# Designing a minibinder for a DUF4259 domain-containing protein from Micromonosporaceae

Target sequence: MSLFAKTSRCTICPVTCGEVLADLRTMATWHFGPFDNDDAVDWCSRLESAIGAARAAIVRDAMTVVTTQRTGFSDAEASEALAAAATVLQVMSGKADSRSGYAPRFLLETQDVAGTPELRALAVAALDAIVADGSPWRTRWMHDVEEDDAIDAVERMRSALDVGEC

Starting binder: NDDMRERARVIGQAPYTEEERQEHIAYFRKVISLLQARLAAMGPGASEEDRQYTEDKLEQYQLMLEYAQQ

Predicted starting complex, target first:
């Protein structure tokens, strides 16, 4: 029986596909949206499981990691910080982007996270760290056919956060 | 696989306006074309990892396009 029943069409041939064949998470990032990757989805699950003020702390802490470590953060930490910055933008606007199917819409039903000037400034700083040359996030997109679109999406998010408009 | 289909459905059938939907259909077609060109340019010496990643991404985007057109 295949250990990876949810893997693609090679699950029936375990010997040739016994090495997960890079199928472990064949598309850990499946679109350039801030929530369209495994790390962001897992982070959103942690956020959803938390209650009250702990949610604001989770959002703040994710962004603080990348702003204080500059180039020392991991790809996963970049994904979490990007999701947190997008979360700040969502709560500022009072709605999720209709094009973002994985956005943490559950936050719209509470006041647990607010788009304060502090969180907005932190989000802008986090996005600057994420998009900086040589960051793990830039490395993830290097040579991808979507590289320019991914960078452009982060820059548009930064612009929206910086001017306080949604 | 089931994860790939679900991700494609979520992205492809997001609650777009009709204008947004057409923009995303055009975007998905652009990405598909670029991935097909990349695969066609890969010679026998290209790494299997790069080939497989590109094929998986292509399949993902083809599913997104199918869902967006429904």
């Amino acid at each position: 029986m295949s250990l990876f029943a949810k893997t693609s069409r090679c699950t029936i041939c375990p010997v040739t596909c016994g090495e997960v064949l890079a199928d472990l998470r064949t598309m850990a990032t499946w679109h350039f949206g801030p929530f369209d990757n495994d790390d962001a989805v897992d982070w959103c699950s942690r956020l959803e499981s938390a209650i009250g003020a702990a949610r604001a702390a989770i959002v703040r802490d994710a962004m603080t990691v990348v702003t204080t470590q500059r180039t020392g953060f991991s790809d996963a930490e970049a994904s979490e910080a990007l999701a947190a910055a997008a979360t700040v933008l969502q709560v500022m606007s009072g709605k999720a982007d209709s094009r973002s199917g994985y956005a943490p819409r559950f936050l719209l039903e509470t006041q647990d996270v607010a788009g304060t000037p502090e969180l907005r400034a932190l989000a802008v700083a986090a996005l600057d760290a994420i998009v900086a040359d040589g960051s793990p996030w830039r490395t993830r997109w290097m040579h991808d056919v979507e590289e320019d679109d991914a960078i452009d999406a982060v820059e548009r998010m930064r612009s929206a956060l910086d001017v306080g408009e949604c | 696989n089931d994860d790939m289909r679900e991700r494609a459905r979520v992205i492809g059938q997001a609650p777009y306006t009709e204008e947004e939907r057409q923009e995303h259909i055009a975007y998905f077609r652009k990405v598909i074309s670029l991935l097909q060109a990349r695969l066609a340019a890969m010679g026998p010496g290209a790494s299997e990892e790069d080939r497989q990643y590109t094929e998986d991404k292509l399949e993902q985007y083809q599913l997104m396009l199918e869902y967006a057109q429904q």

All structures and outcomes here are computed predictions, not experimental measurements.

## D3→I

Binder D3, in helix 1, has no steady target contact. True or false: relative to the starting design, D3→I would favor binding.

Result: False; predicted binding is about the same, so the starting design stays. I3 only grazes target T26, probably burying too little surface to matter.

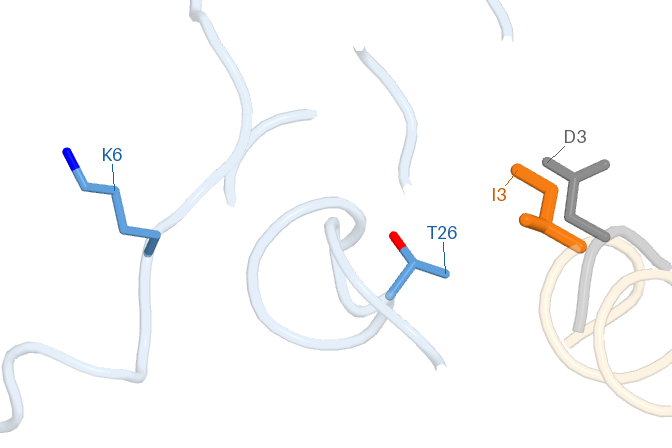
D3→I with target K6 and T26; close-ups show old side chains in gray, new ones in orange and target residues in blue. Dashes in these pictures mark polar contacts in a single prediction; the discussion ignores those that don't recur across predictions.

## N1→S, D3→I and H24→D

Binder N1, at the chain's tip, and D3 lack steady contacts, while H24 in helix 2 rests against target R99. Would these substitutions strengthen the binder's grip?

Result: Yes, predicted binding strengthens, and this becomes the best design so far. S1 and I3 brush target D23, I3 also brushes T26, and binder D24 forms a salt bridge with target R99. That charge pairing is the likeliest cause, though H24→D is not tested alone.

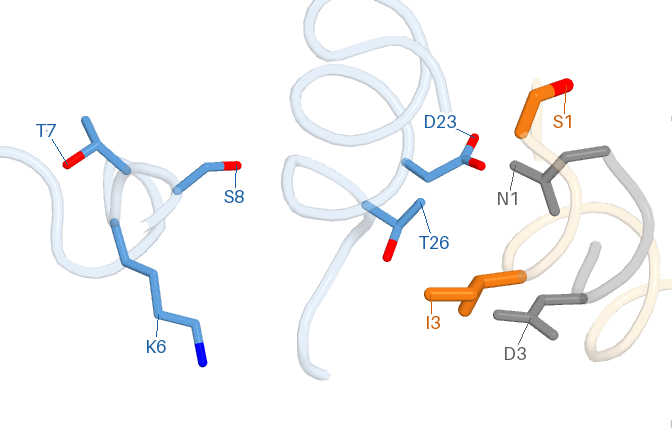
N1→S and D3→I with target K6, T7, S8, D23 and T26.

## S1→Y, R7→W and V10→S

Binder S1 brushes target D23. In helix 1, R7 hydrogen-bonds to the target's M27 backbone, packs against W30 and pairs with D38, while V10 lies against target G101 and Y102. Do these substitutions undermine the best design so far?

Result: Yes, predicted binding falls sharply. The pose shifts: Y1 makes no steady contact, W7 grazes target R99, S10 meets target S100, and binder I11 leaves target W30 and H31. Losing arginine's charge and reach may unseat helix 1.

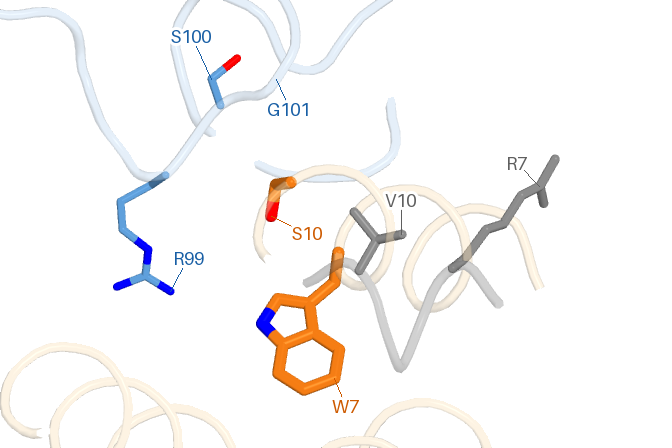
R7→W and V10→S with target R99, S100 and G101, the old binder overlaid on the new pose.

## I3→L, R7→Q and Q60→I

Binder I3 brushes target D23 and T26, R7 engages target M27, W30 and D38, and Q60 in helix 3 lies against target W30. True or false: these substitutions would favor binding over the best design so far.

Result: False; the prediction is far worse. In a shifted pose, L3 loses contact and I60 only skims target W30. Q7 retains target W30 and hydrogen-bonds to Y102, but cannot form a salt bridge. Any of these losses could contribute.

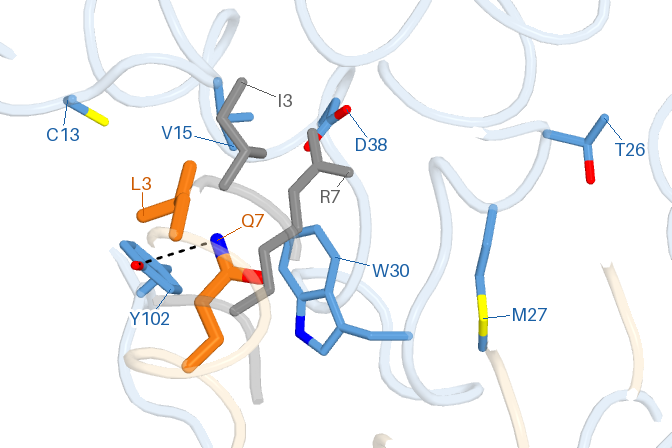
R7→Q and I3→L with target C13, V15, T26, M27, W30, D38 and Y102.

## P15→A

Binder P15, in the loop after helix 1, lightly touches target S98 and R99. Would P15→A tighten the grip?

Result: No, predicted binding stays roughly level, and proline is kept. A15 makes no steady contact, suggesting that the light touch contributes little.

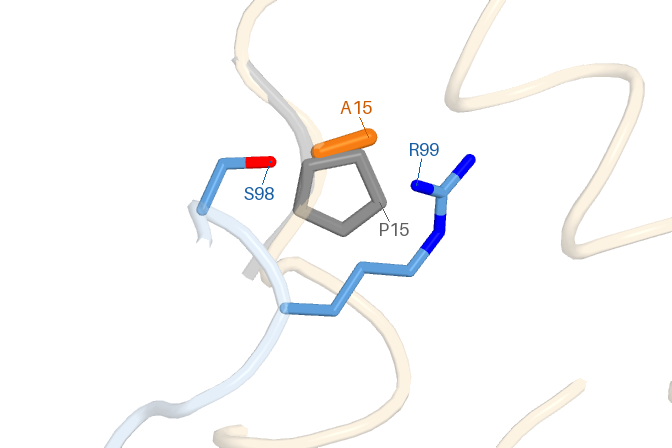
P15→A with target S98 and R99.

## E23→D, F28→V and L35→A

In binder helix 2, E23 forms a salt bridge with target R99, F28 grazes target H31, and L35 packs against target V145. Does shortening all three undermine the best design so far?

Result: Yes, by a large predicted margin. Binder D23 loses the bridge, A35 scarcely reaches target V145, and the pose shifts, bringing V28 against target L3 and F4. The shorter side chains probably fail to hold helix 2 in place.

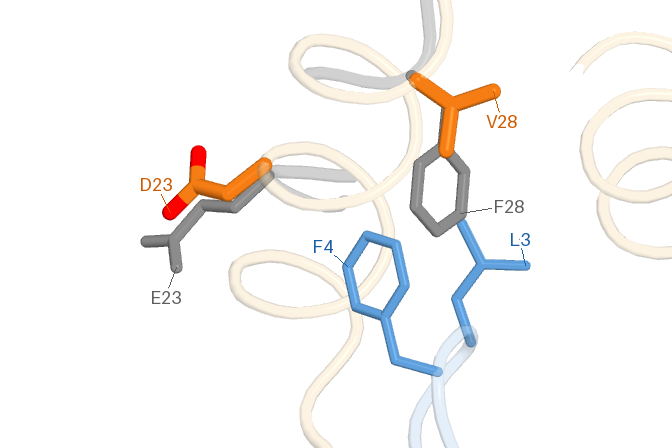
F28→V and E23→D with target L3 and F4, the old binder overlaid on the new pose.

## R38→Y

Binder R38, late in helix 2, hydrogen-bonds to the backbone of target H143. True or false: R38→Y would favor binding over the best design so far.

Result: False; predicted binding is much weaker. Y38 finds no steady partner. Arginine's flexible arm can bring a hydrogen-bond donor to a backbone carbonyl that the stiffer tyrosine apparently misses.

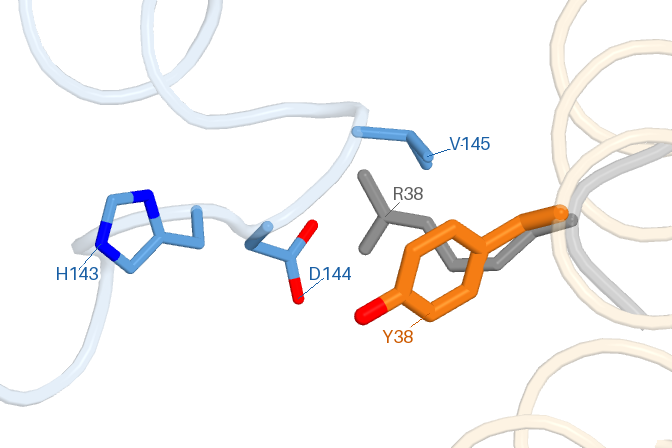
R38→Y with target H143, D144 and V145.

## S1→Y, R7→H and P15→L

Binder S1 brushes target D23, R7 engages target M27, W30 and D38, and P15 skims target S98 and R99. Would these substitutions strengthen the grip?

Result: No, the predicted grip weakens. Y1 loses contact and L15 behaves much like proline. H7 keeps target W30 and hydrogen-bonds to Y102 but gives up M27 and D38, making this shorter, mostly neutral residue the main suspect.

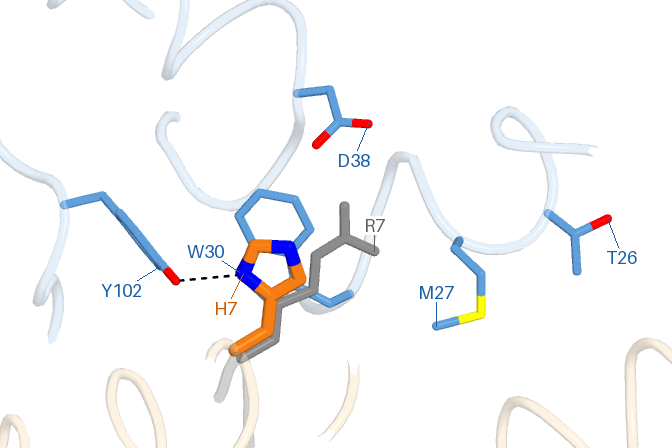
R7→H with target T26, M27, W30, D38 and Y102.

## E6→L

Binder E6, in helix 1, grazes target Y102. Does E6→L undermine the best design so far?

Result: Yes, predicted binding weakens. L6 grazes the same residue, so the contacts do not explain the loss.

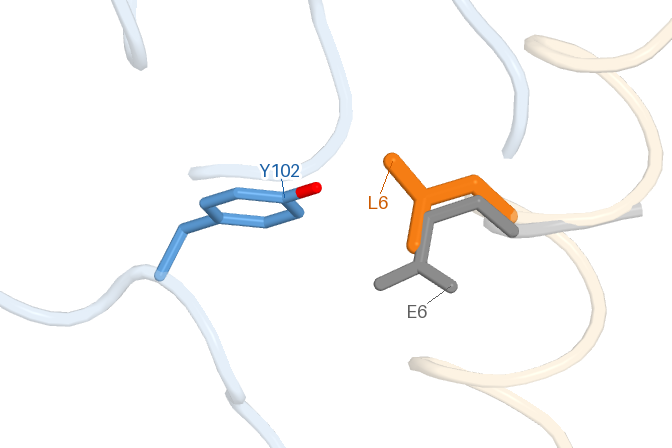
E6→L with target Y102, the old binder overlaid on the new pose.

## F28→L and L34→F

In helix 2, binder F28 skims target H31 and L34 packs against target V145. True or false: these substitutions would favor binding over the best design so far.

Result: False; the prediction is far worse, with no reliable binding arrangement. A ring at 34 might crowd target V145, or losing one at 28 might loosen the binder's fold.

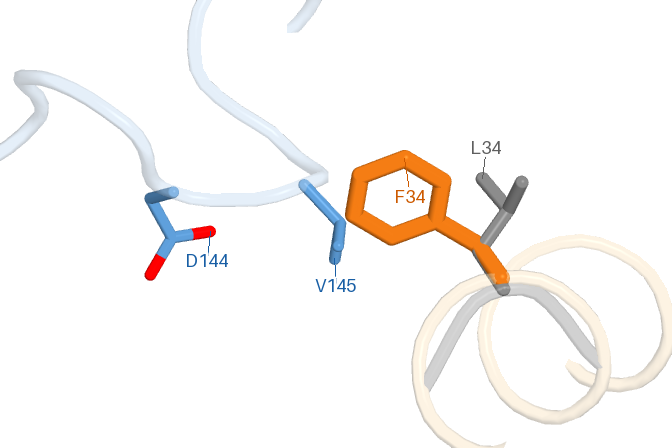
L34→F with target D144 and V145, the variant overlaid on the earlier design's pose.

## I3→A, E23→L and L34→M

Binder I3 brushes target D23 and T26, E23 pairs with target R99, and L34 rests on target V145. Would these substitutions improve the grip?

Result: No, predicted binding declines. A3 still grazes target T26 and M34 keeps target V145, but L23 makes no steady contact and binder E20 loses its hydrogen bond to target S98. These lost polar links are the likeliest cost.

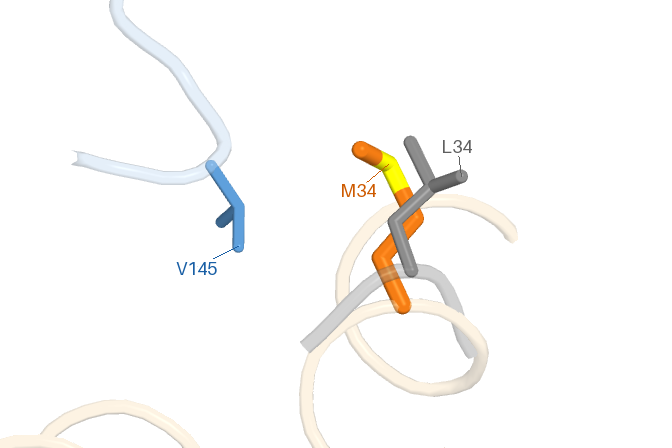
L34→M with target V145.

## L34→I and D56→Y

Binder L34 packs against target V145, and D56 in helix 3 against target M27. Do these substitutions undermine the best design so far?

Result: Yes, severely, according to the prediction. I34 keeps target V145, and Y56 packs against target M27 and hydrogen-bonds to its backbone. However, binder R7 loses its bond to that backbone, K30 its salt bridge with target D149, and V31 its contact with target E146. The added bulk or branching may disturb neighboring contacts.

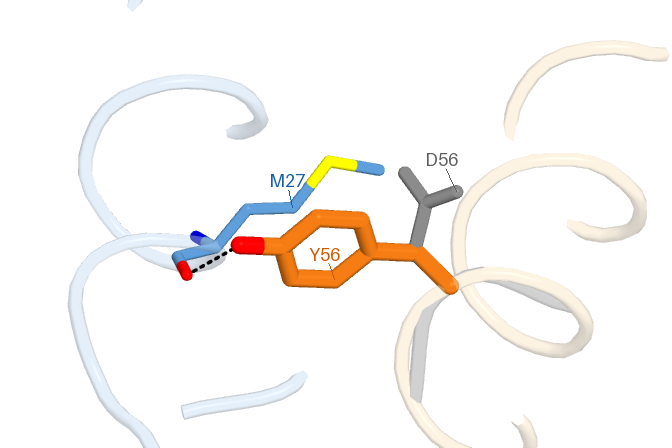
D56→Y with target M27, the old binder overlaid on the new pose.

## I3→D and V10→I

Binder I3 brushes target D23 and T26, while V10 lies against target G101 and Y102. True or false: these substitutions would favor binding over the best design so far.

Result: False; binding is predicted to suffer. D3 meets target M27, while I10 keeps target Y102 but loses G101. Since aspartate and isoleucine at 3 performed alike earlier, the larger residue at 10 is the likelier cause.

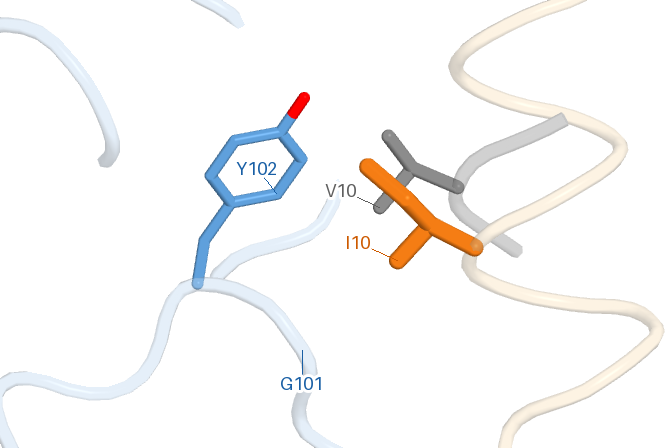
V10→I with target G101 and Y102.

## R7→L

Binder R7 links the target's M27 backbone, W30 and D38. Would R7→L strengthen the grip?

Result: No, the predicted grip is far weaker. L7 has no steady contact, the pose shifts, and binder V10 and I11 lose packing against the target's aromatic residues. This lone substitution suggests that helix 1 depends on arginine's length and polar tip.

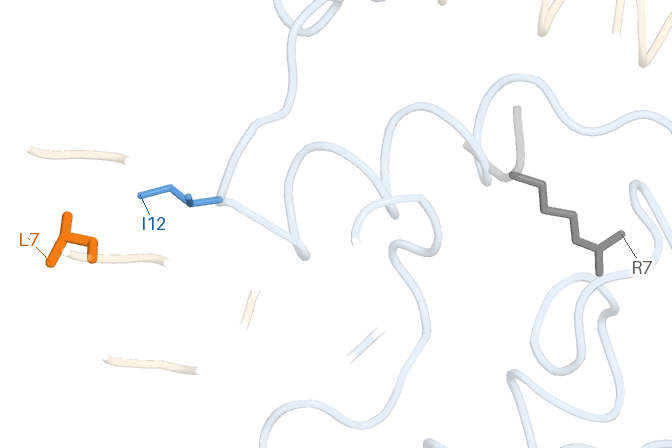
R7→L with target I12, the old binder overlaid on the new pose.

## E20→M and Y27→R

In helix 2, binder E20 hydrogen-bonds to target S98 and, through backbone, to R99. Binder Y27 packs against target H31 and F32 and hydrogen-bonds to E146 and D149. Do these substitutions undermine the best design so far?

Result: Yes, predicted binding drops, and the binder docks differently. M20 only packs against target R99. R27 contacts target H31, bonds to the W30 backbone and pairs with E146, but loses F32 and D149. The new salt bridge apparently cannot offset the lost ring packing and hydrogen bonds.

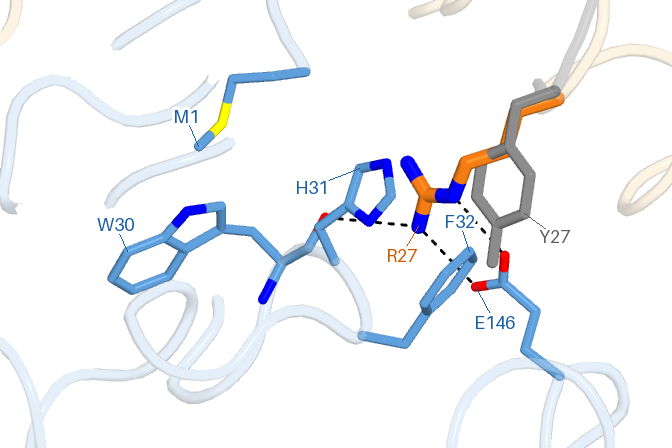
Y27→R with target M1, W30, H31, F32 and E146, the old binder overlaid on the new pose.

## K57→V

Binder K57, in helix 3, packs against target M27 and forms salt bridges with D144 and E146. True or false: K57→V would favor binding over the best design so far.

Result: False; predicted binding is far poorer, and no dependable pose emerges. Short, uncharged valine presumably leaves this acidic patch without its partner.

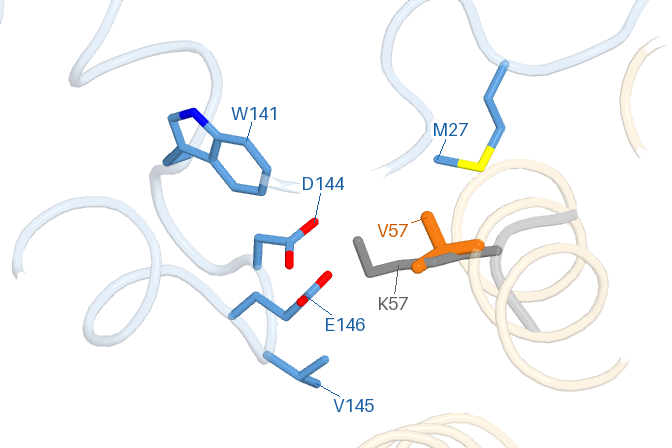
K57→V with target M27, W141, D144, V145 and E146, the variant overlaid on the earlier design's pose.

## Y16→E

Binder Y16, in the loop after helix 1, rests against target S98. Would Y16→E strengthen the grip?

Result: Yes, predicted binding improves, making this the best design so far. E16 keeps target S98, and binder I11 regains packing against target Y102. A negative charge may suit the neighborhood of target R99, but no new salt bridge appears to support that explanation.

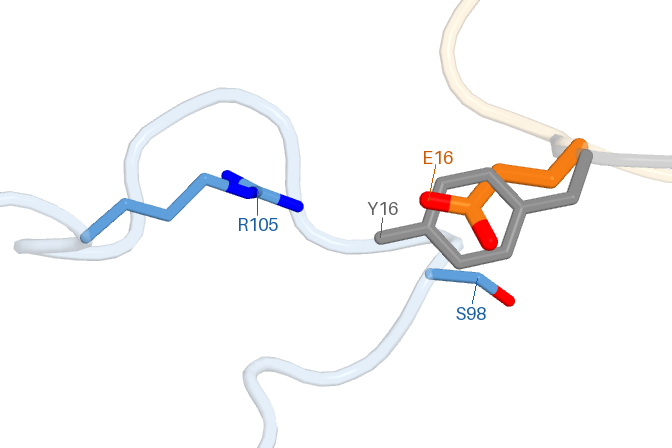
Y16→E with target S98 and R105.

## L35→F and Q60→F

Binder L35 packs against target V145, and Q60 against target W30. Do these substitutions undermine the best design so far?

Result: No, they are predicted to build on it, and both are kept. F35 retains target V145, while F60 covers target M27 and W30. The pose shifts: binder S1 forms a backbone hydrogen bond with target L24, and M4 packs against target L24 and T26, although R7 loses its bonds to target M27 and D38. Broader nonpolar packing plausibly outweighs those losses, but neither substitution is tested alone.

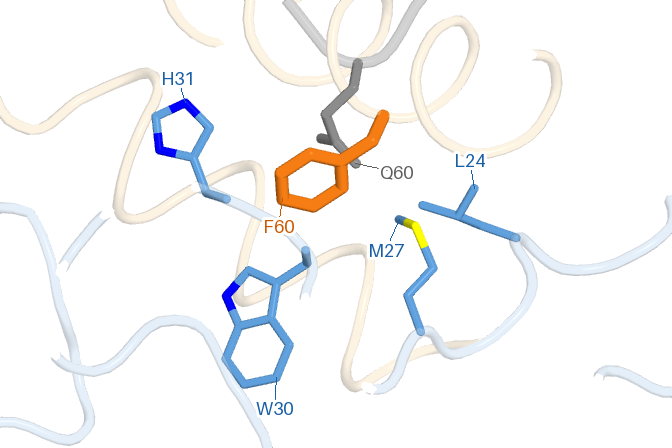
Q60→F with target L24, M27, W30 and H31.

## The overall best design

This last variant, predicted to bind far better than the starting design, carries N1→S, D3→I, Y16→E, H24→D, L35→F and Q60→F.

Final sequence: SDIMRERARVIGQAPETEEERQEDIAYFRKVISLFQARLAAMGPGASEEDRQYTEDKLEFYQLMLEYAQQ

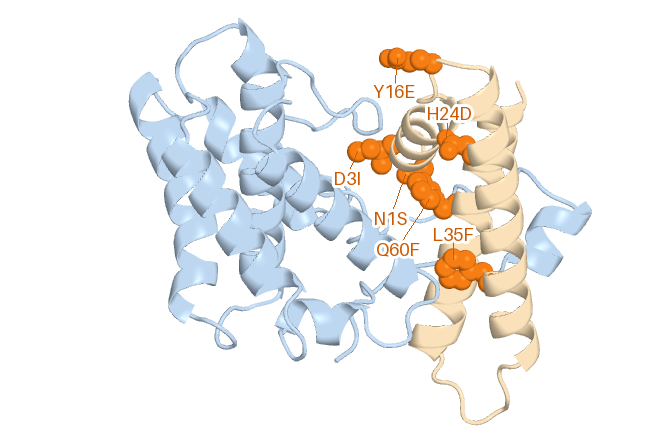
The final complex, with the target pale blue, the binder pale orange and side chains that differ from the start as orange spheres.

## What this target wants

Along the target's acidic stretch, the predictions favor long, positive side chains: binder K57 pairing with target E146, and R38 reaching the target's H143 backbone. Binder tyrosines 27, 53 and 61 add ring packing and hydrogen bonds to target D149, D144 and E146, respectively. Near target S98 and R99, acidic residues at binder positions 16, 20, 23 and 24 appear favored.

Target M27, W30, H31 and V145 offer surfaces for nonpolar packing, met by binder M4, I11, L34, F35, F60 and M64. Arginine is preferred at binder position 7, against target W30 and Y102. Every variant replacing it fares worse, though its D38 salt bridge proves dispensable in the final model.

The predictions argue most directly against R7→L, R38→Y, K57→V and E6→L. Evidence from combined substitutions also discourages replacing binder V10, F28 or L34, shrinking position 35, or enlarging position 56.